# Mutating a minibinder against a Spodoptera Tudor domain-containing protein

A valine on a loop of the target, a Tudor domain-containing protein from Spodoptera, lies where a strand and the helix of a 65-residue minibinder come together. The structures and effects on binding described here are computed, so they are presumably sensible estimates but have not been measured.

The target sequence, which may be one domain of the protein, is: MAMLEPVEYHIGHEYRVVITHFTNPKNIYVRSAIYKDIRAIETPGRDAVHTPVNNQRIIYKSKTLGKLVRGRICRIREEENPTCDIFAIDYGCMDTGVKIKNIHPLNLKIPDSNCPGLAVHCQLHICEPKGDDFEPDIQEKMNLFFADGPAMMHVVNKTKDALVVEIMPLGSVYDLSHLLVLYDLTVFSKPRKVNQTYSSTKSKVTLVLNYKPKKLCVGDILLGKVVGGDSINNFYFSEISESDQSKENIDVSAYCKDKSTDHLNMVIGEPCAVEINRNCFERAIIKAVNDKEHTATLFLVDKGTNIESKFSCLKPVLDKEYYDVPMRAIHCLSIEEEVNGVPFKYFLSDSIKSQFKLTVVIRKLGDFPLKPNKIKILWVEK

The starting binder is: MIGKRFEPFTIDVNGEEVAVFKYQKGKDKYLYISFYRGQRYAYNSNSPDLDLLVLQDFKEVFENL

Here is the predicted structure of the unmutated complex.
């Protein structure tokens, strides 16, 4: 009969493991794949457990796992019908309220029946929540990445309570931390190294042409109108200009008359010009692409509105001067959920329809296109 | 010319979260786009499975601005 010896996990080494339980990237339990079949040590003894004791190793029927497993008693609830909270030492889950009648002694006739727990606590290396905590459904989403069969685990470090690891799921070319970032579930806290065969390449990140937002400062007070948007967190404001509006306007058609229609990337964020009417062009950014219909949703950077247009109406512009004229629409969110007692959703719709004149103050600068400027509405006219 | 979009990546740039968008431009041709401090940055790749290198490259570029 083969003996079950505890695996000793060393920093810098790799191990084949089975993921036995997890709730989030900082609470993962694994068991070495060398333990192919542990059913022998999950066999209960014949004696009854009359008086459970904290930290006692026992066999119990786990509701979480649906079978008899080894456990450690963590808490005894001395109610009218006493129950125990039990940690499944070979898996890593907790079962609460286990009735005494469902607790059995270890079968000491089985070798290794009293060996230490085979599951080890792990935390993913440099894997952090996007906010204060991981999303409530992160466990369900993580479950999509696990295949049937062992994963490769690299031990990066140890804490007092856990291994700090990289886990490569079976059949994946990406580790679990990378998969979580790829699916927008987590963030890296530090840069990740990739296979050294790629490390000799120079940086290929390049700055590309794009529109410039209006230059704003915190505390700026602007008079204008809401010209577009769909929510308190995503609307557009256009300033009322006194500098003869034609002097600051760009003649978009001047950049489109002799241009071929080649080389436009059909991707989100790509700048282009769009023909909205015969010989009437607007500066735009692609917001969505419908490949089936050969249409795109375009954000008009000088109007603050979205339109749909055919690919044939889109033109690339390579002239730098086209991009040097700041976008007229100012991307905003409101810090206030109501305006004069009206919920912002309804205020926004009314403001666009009725062309209210607004006085706003810039409270925090954004980073277009992903982060709007935070504003406060000071005055509403009509 | 069809750009398929993958779920975006997020990188940490000196404590700030920055998104990196990935598009497939053709077989084994990828375009990564990021917006940082009012500027647009691109990485063109003719090789699959370089995501981690690309993300690190964006992070290093942005941290040294």

That valine is target V205. Beside it, the binder's fourth strand pairs backbone to backbone with target T206 and V208. Each variant is made from the running best, initially the starting binder, and compared with it.

## A42T

Binder A42, in the fourth strand, forms backbone hydrogen bonds with target T206 and rests against V208. With threonine here, predicted affinity decreases. The variant has no reliably modelled binding position; a branched side chain may be too bulky beside the paired backbones.

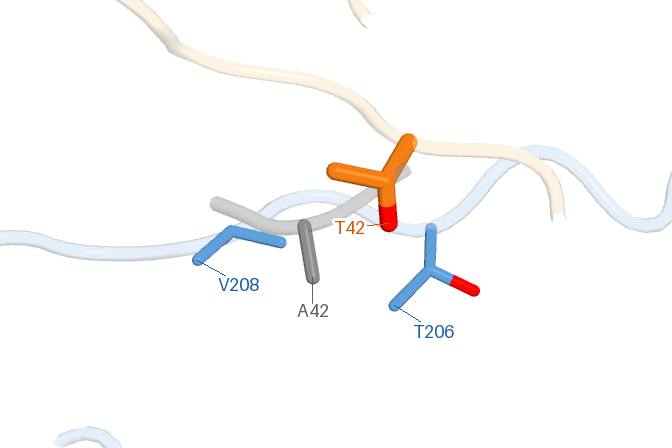
A42T beside target T206 and V208, with the old side chain gray, the new one orange and target residues blue. Each close-up shows one of several predicted models, with close polar atoms joined by dashes; the discussion ignores those that don't recur across predictions.

## K25R+A42I+L55A

Binder K25, in the second strand, hydrogen-bonds to target N265. A42 pairs with target T206, and L55 in the binder's helix grazes target H178 and F188. The triple variant is expected to be a weaker binder, and its placement is uncertain. Crowding at position 42 would agree with the threonine result, but the mutations cannot be judged separately.

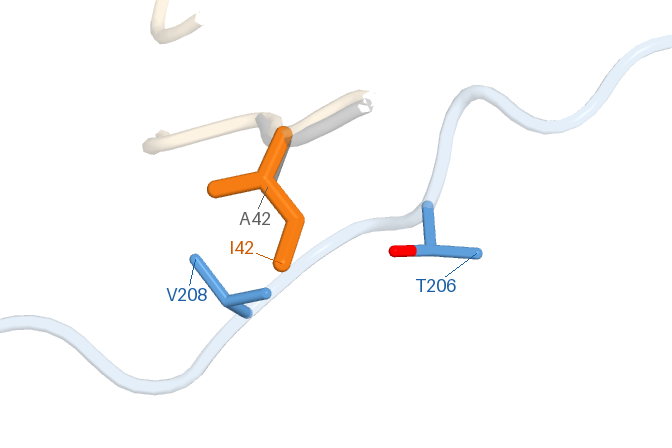
A42I with target T206 and V208.

## L52E

Binder L52 lies in the helix and has no consistent partner on the target. Glutamate leaves predicted affinity about the same and is not kept. The binder shifts, but E52 also finds no partner, suggesting that this position matters little in the present arrangement.

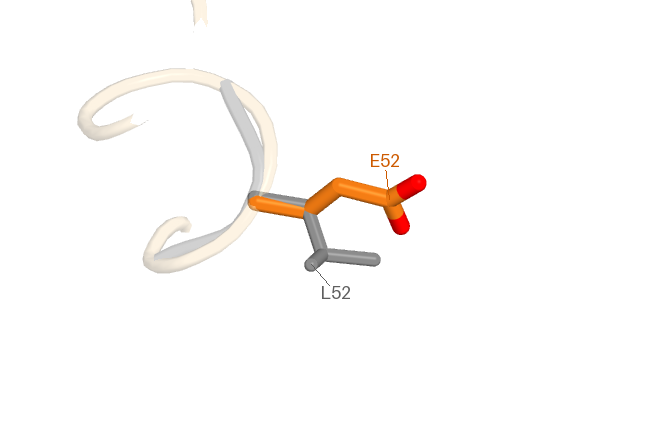
L52E, with no target residue near enough to show.

## D57L

From the helix, binder D57 hydrogen-bonds to target S203 and the backbone of K204, and lies against V205. Leucine is computed to be unfavorable, and no dependable complex emerges. Its side chain is similar in size but cannot accept hydrogen bonds, which probably explains the loss.

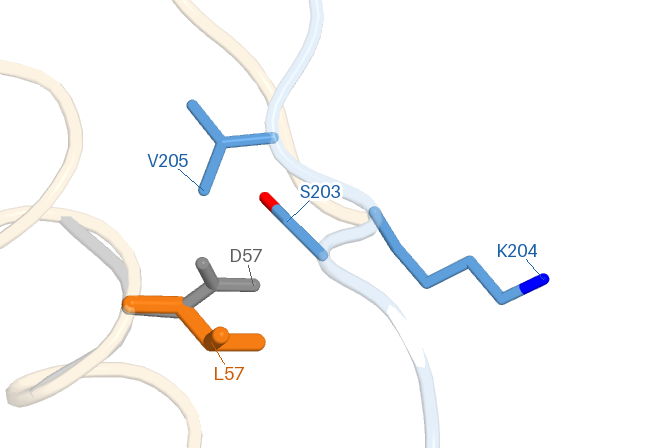
D57L with target S203, K204 and V205.

## Y36F

Binder Y36, in the third strand, only brushes target D367. Removing its hydroxyl makes no appreciable difference to predicted affinity, so tyrosine stays. Phenylalanine makes the same glancing contact, suggesting that the hydroxyl adds little. The binder also moves, separating its R5 from target I268.

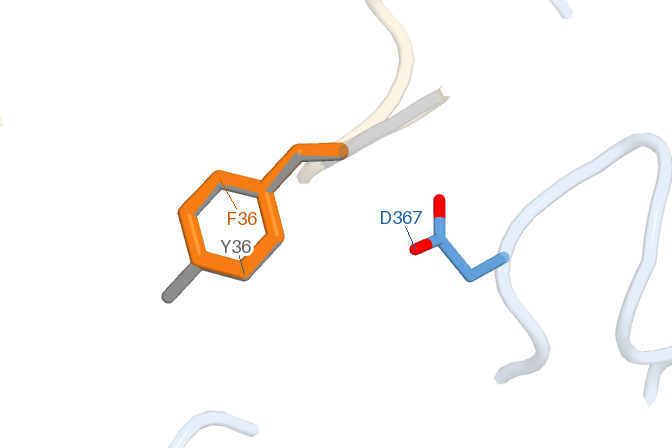
Y36F beside target D367.

## D57E

This mutation lengthens the binder's acidic side chain that meets target S203, K204 and V205. Predicted affinity is essentially unchanged, and the starting binder remains the running best. E57 keeps the hydrogen bonds to S203 and the K204 backbone, although the binder shifts and loses some packing. Compared with leucine, this suggests that the carboxylate matters more than the exact length.

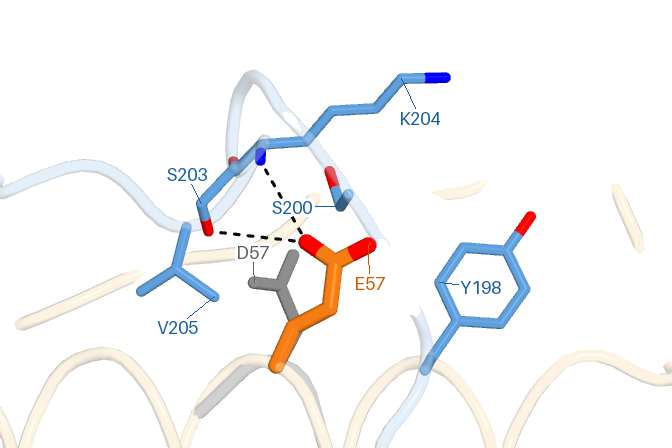
D57E among target Y198, S200, S203, K204 and V205.

## E63R

Binder E63, near the end of the helix, makes no lasting target contact. When its charge is reversed, predicted affinity increases, and E63R is carried forward. R63 has no steady partner either, but the binder moves and its R40 gains a hydrogen bond to the backbone of target L209. The contacts at position 63 do not explain the gain; longer-range electrostatics may contribute.

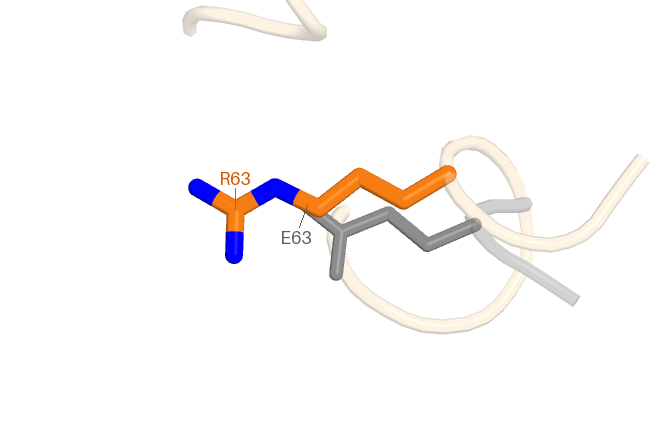
E63R, with no target residue close enough to draw.

## Y41L

In the fourth strand, binder Y41 lies against target V205 and L207. The leucine variant is expected to be a much weaker binder and cannot be placed with confidence. Leucine is hydrophobic too, but it probably cannot cover these side chains as a broad aromatic ring does.

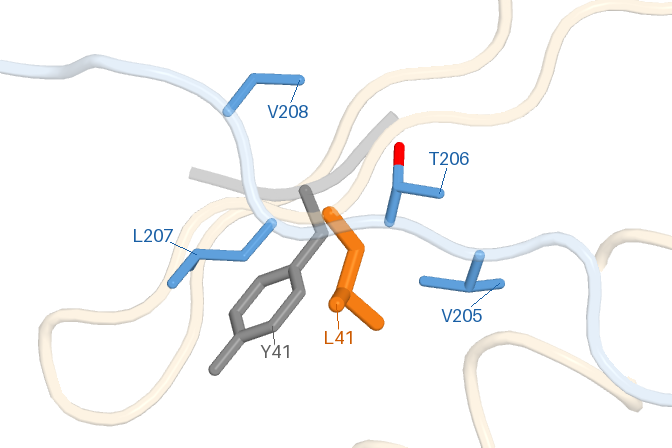
Y41L with target V205, T206, L207 and V208.

## Q56A

Binder Q56 is a polar helix residue without a regular target contact. Shortening it to alanine is computed to be highly favorable, and the running best becomes Q56A+E63R.

The binder settles differently, with A56 against target Y183. Binder L52 now reaches target L144 and F145, and its backbone hydrogen-bonds to Y183. A small side chain plausibly lets the helix approach this hydrophobic patch, and alanine's preference for helices may help. A residue without contacts can thus still influence what its neighbors reach.

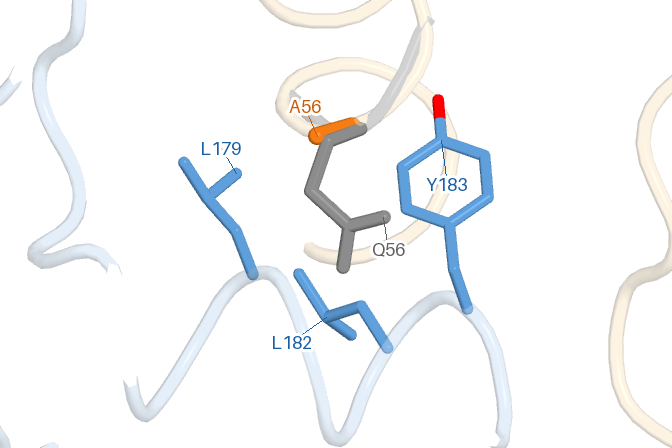
Q56A with target L179, L182 and Y183.

## A42F+Y43F+F58K

In the fourth strand, binder A42 meets target T206 and V208, while Y43 lies by target K204. Binder F58, in the helix, rests on target V205. Predicted affinity decreases sharply when all three change, and no trustworthy binding position remains. A ring at 42 may obstruct strand pairing, and lysine at 58 would bring charge to a hydrophobic contact. Neither effect is isolated, nor is the loss of the hydroxyl at 43.

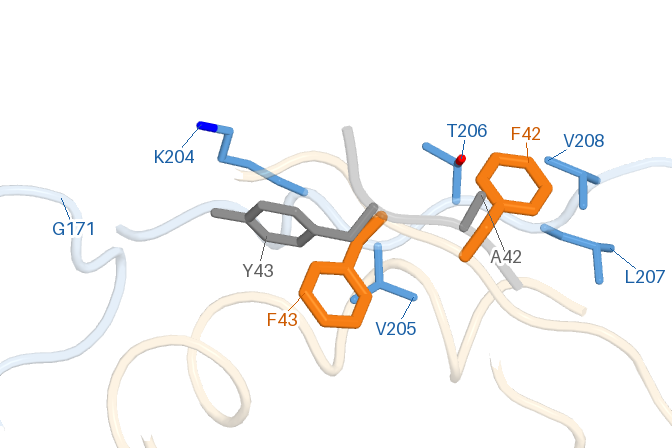
A42F and Y43F with target G171 and K204 through V208.

## L52N

In the running best, binder L52 contacts target L144, F145 and Y183. Asparagine is computed to be strongly unfavorable. N52 loses those contacts and merely skims target H178, presumably because a polar amide suits the hydrophobic patch poorly. Binder R5 gains a salt bridge to target D291, which does not compensate. Glutamate was probably tolerated earlier because position 52 had not yet engaged the patch.

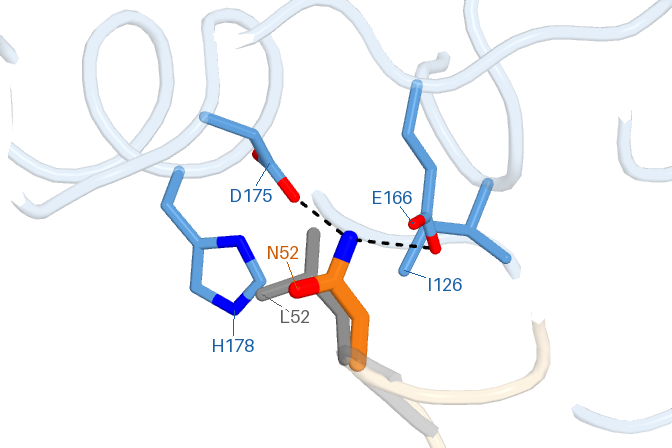
L52N with target I126, E166, D175 and H178.

## L52W

Tryptophan puts a larger hydrophobic group in place of the same leucine, beside target L144, F145 and Y183. This variant is expected to be a far weaker binder. In the shifted complex, W52 has no stable contact, binder L53 leaves target S172, and binder R40 loses target L209 and P271. The patch appears to select for shape as well as hydrophobicity, and leucine stays.

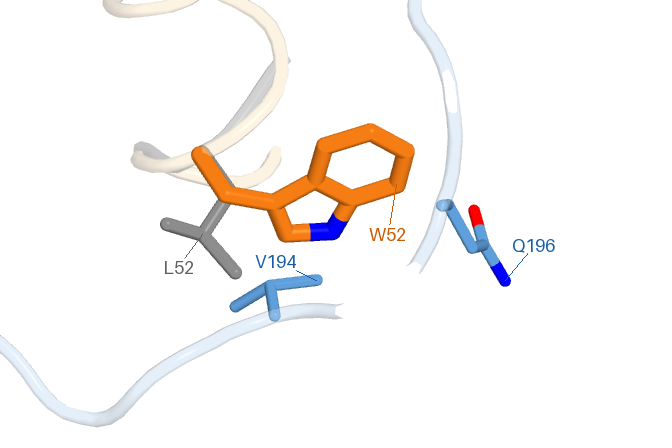
L52W with target V194 and Q196.

## Y23F+F35Y+Q39D

Binder Y23, in the second strand, touches target V267 and hydrogen-bonds to the I268 backbone. Binder F35, in the third, rests on target P369, and Q39, in the fourth, on target L207. Together the mutations increase predicted affinity, and all join the running best.

Each new side chain keeps its packing partner, and D39 adds a salt bridge with target K212. The I268 hydrogen bond disappears, as do contacts made by binder R5, E16 and R37. The new charge pair may outweigh these losses, although no variant tests it alone.

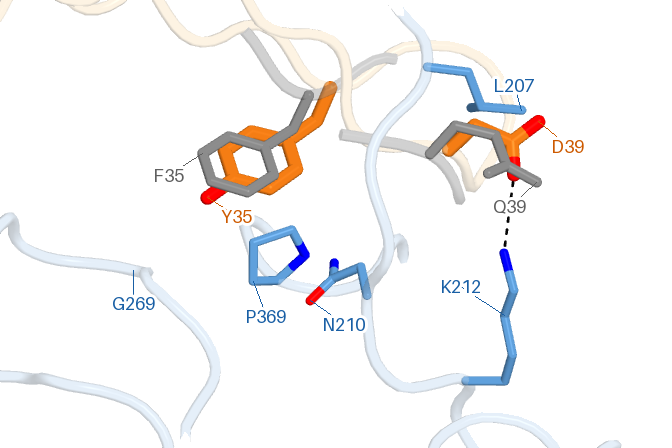
F35Y and Q39D with target L207, N210, K212, G269 and P369.

## K59V

Binder K59 extends from the helix to lie against target L182 and Y183. With valine, predicted affinity decreases greatly, so lysine is retained. V59 makes no persistent contact, and as the binder moves, its L50 leaves target F145 and F146 and its F21 leaves L370. New contacts elsewhere do not compensate. Lysine's long hydrocarbon stem probably supplies reach that valine lacks, and valine is also less suited to a helix.

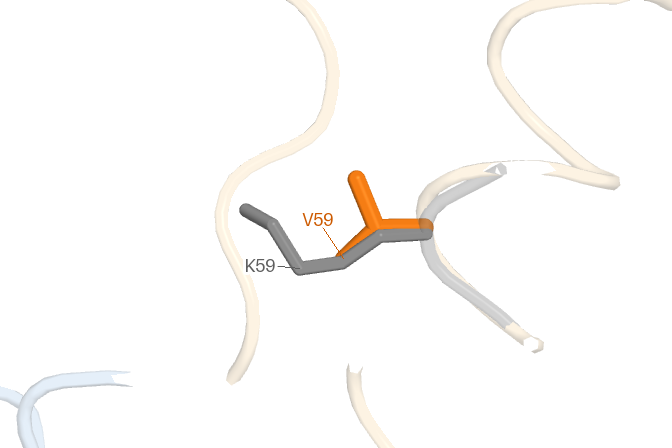
K59V, with no target residue within drawing distance.

## Y23F+F35Y+Q39D+Q56A+E63R

These accumulated mutations give the best design overall, which is expected to be a much stronger binder than the start and has a confidently modelled interface.

Its sequence is: MIGKRFEPFTIDVNGEEVAVFKFQKGKDKYLYISYYRGDRYAYNSNSPDLDLLVLADFKEVFRNL

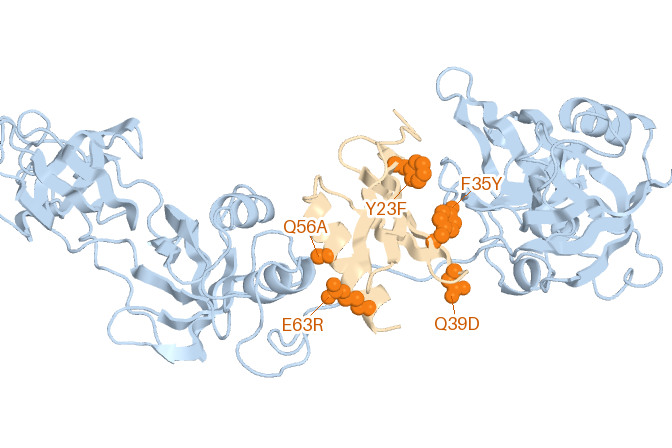
The whole final complex, with the target pale blue, the binder pale orange and side chains that differ from the start as orange spheres.

The predictions favor a binder whose fourth strand pairs with target T206 and V208. That strand does best with a small alanine at 42 and an aromatic tyrosine at 41 over target V205 and L207, while D39 and R40 complement target K212 and E270. Binder F58 and V61 add hydrophobic cover on V205, and rings at 23 and 35 meet target V267 and P369.

Along the helix, they favor leucine at 52 against target L144 and F145, alanine at 56 beside target Y183, and a long side chain such as lysine at 59 against target L182 and Y183. Position 57 suits a carboxylate that can hydrogen-bond to target S203 and the K204 backbone. The changes they disfavor are added bulk at 42, leucine at 41 or 57, a polar or oversized residue at 52 once it meets the patch, and a short, branched residue at 59.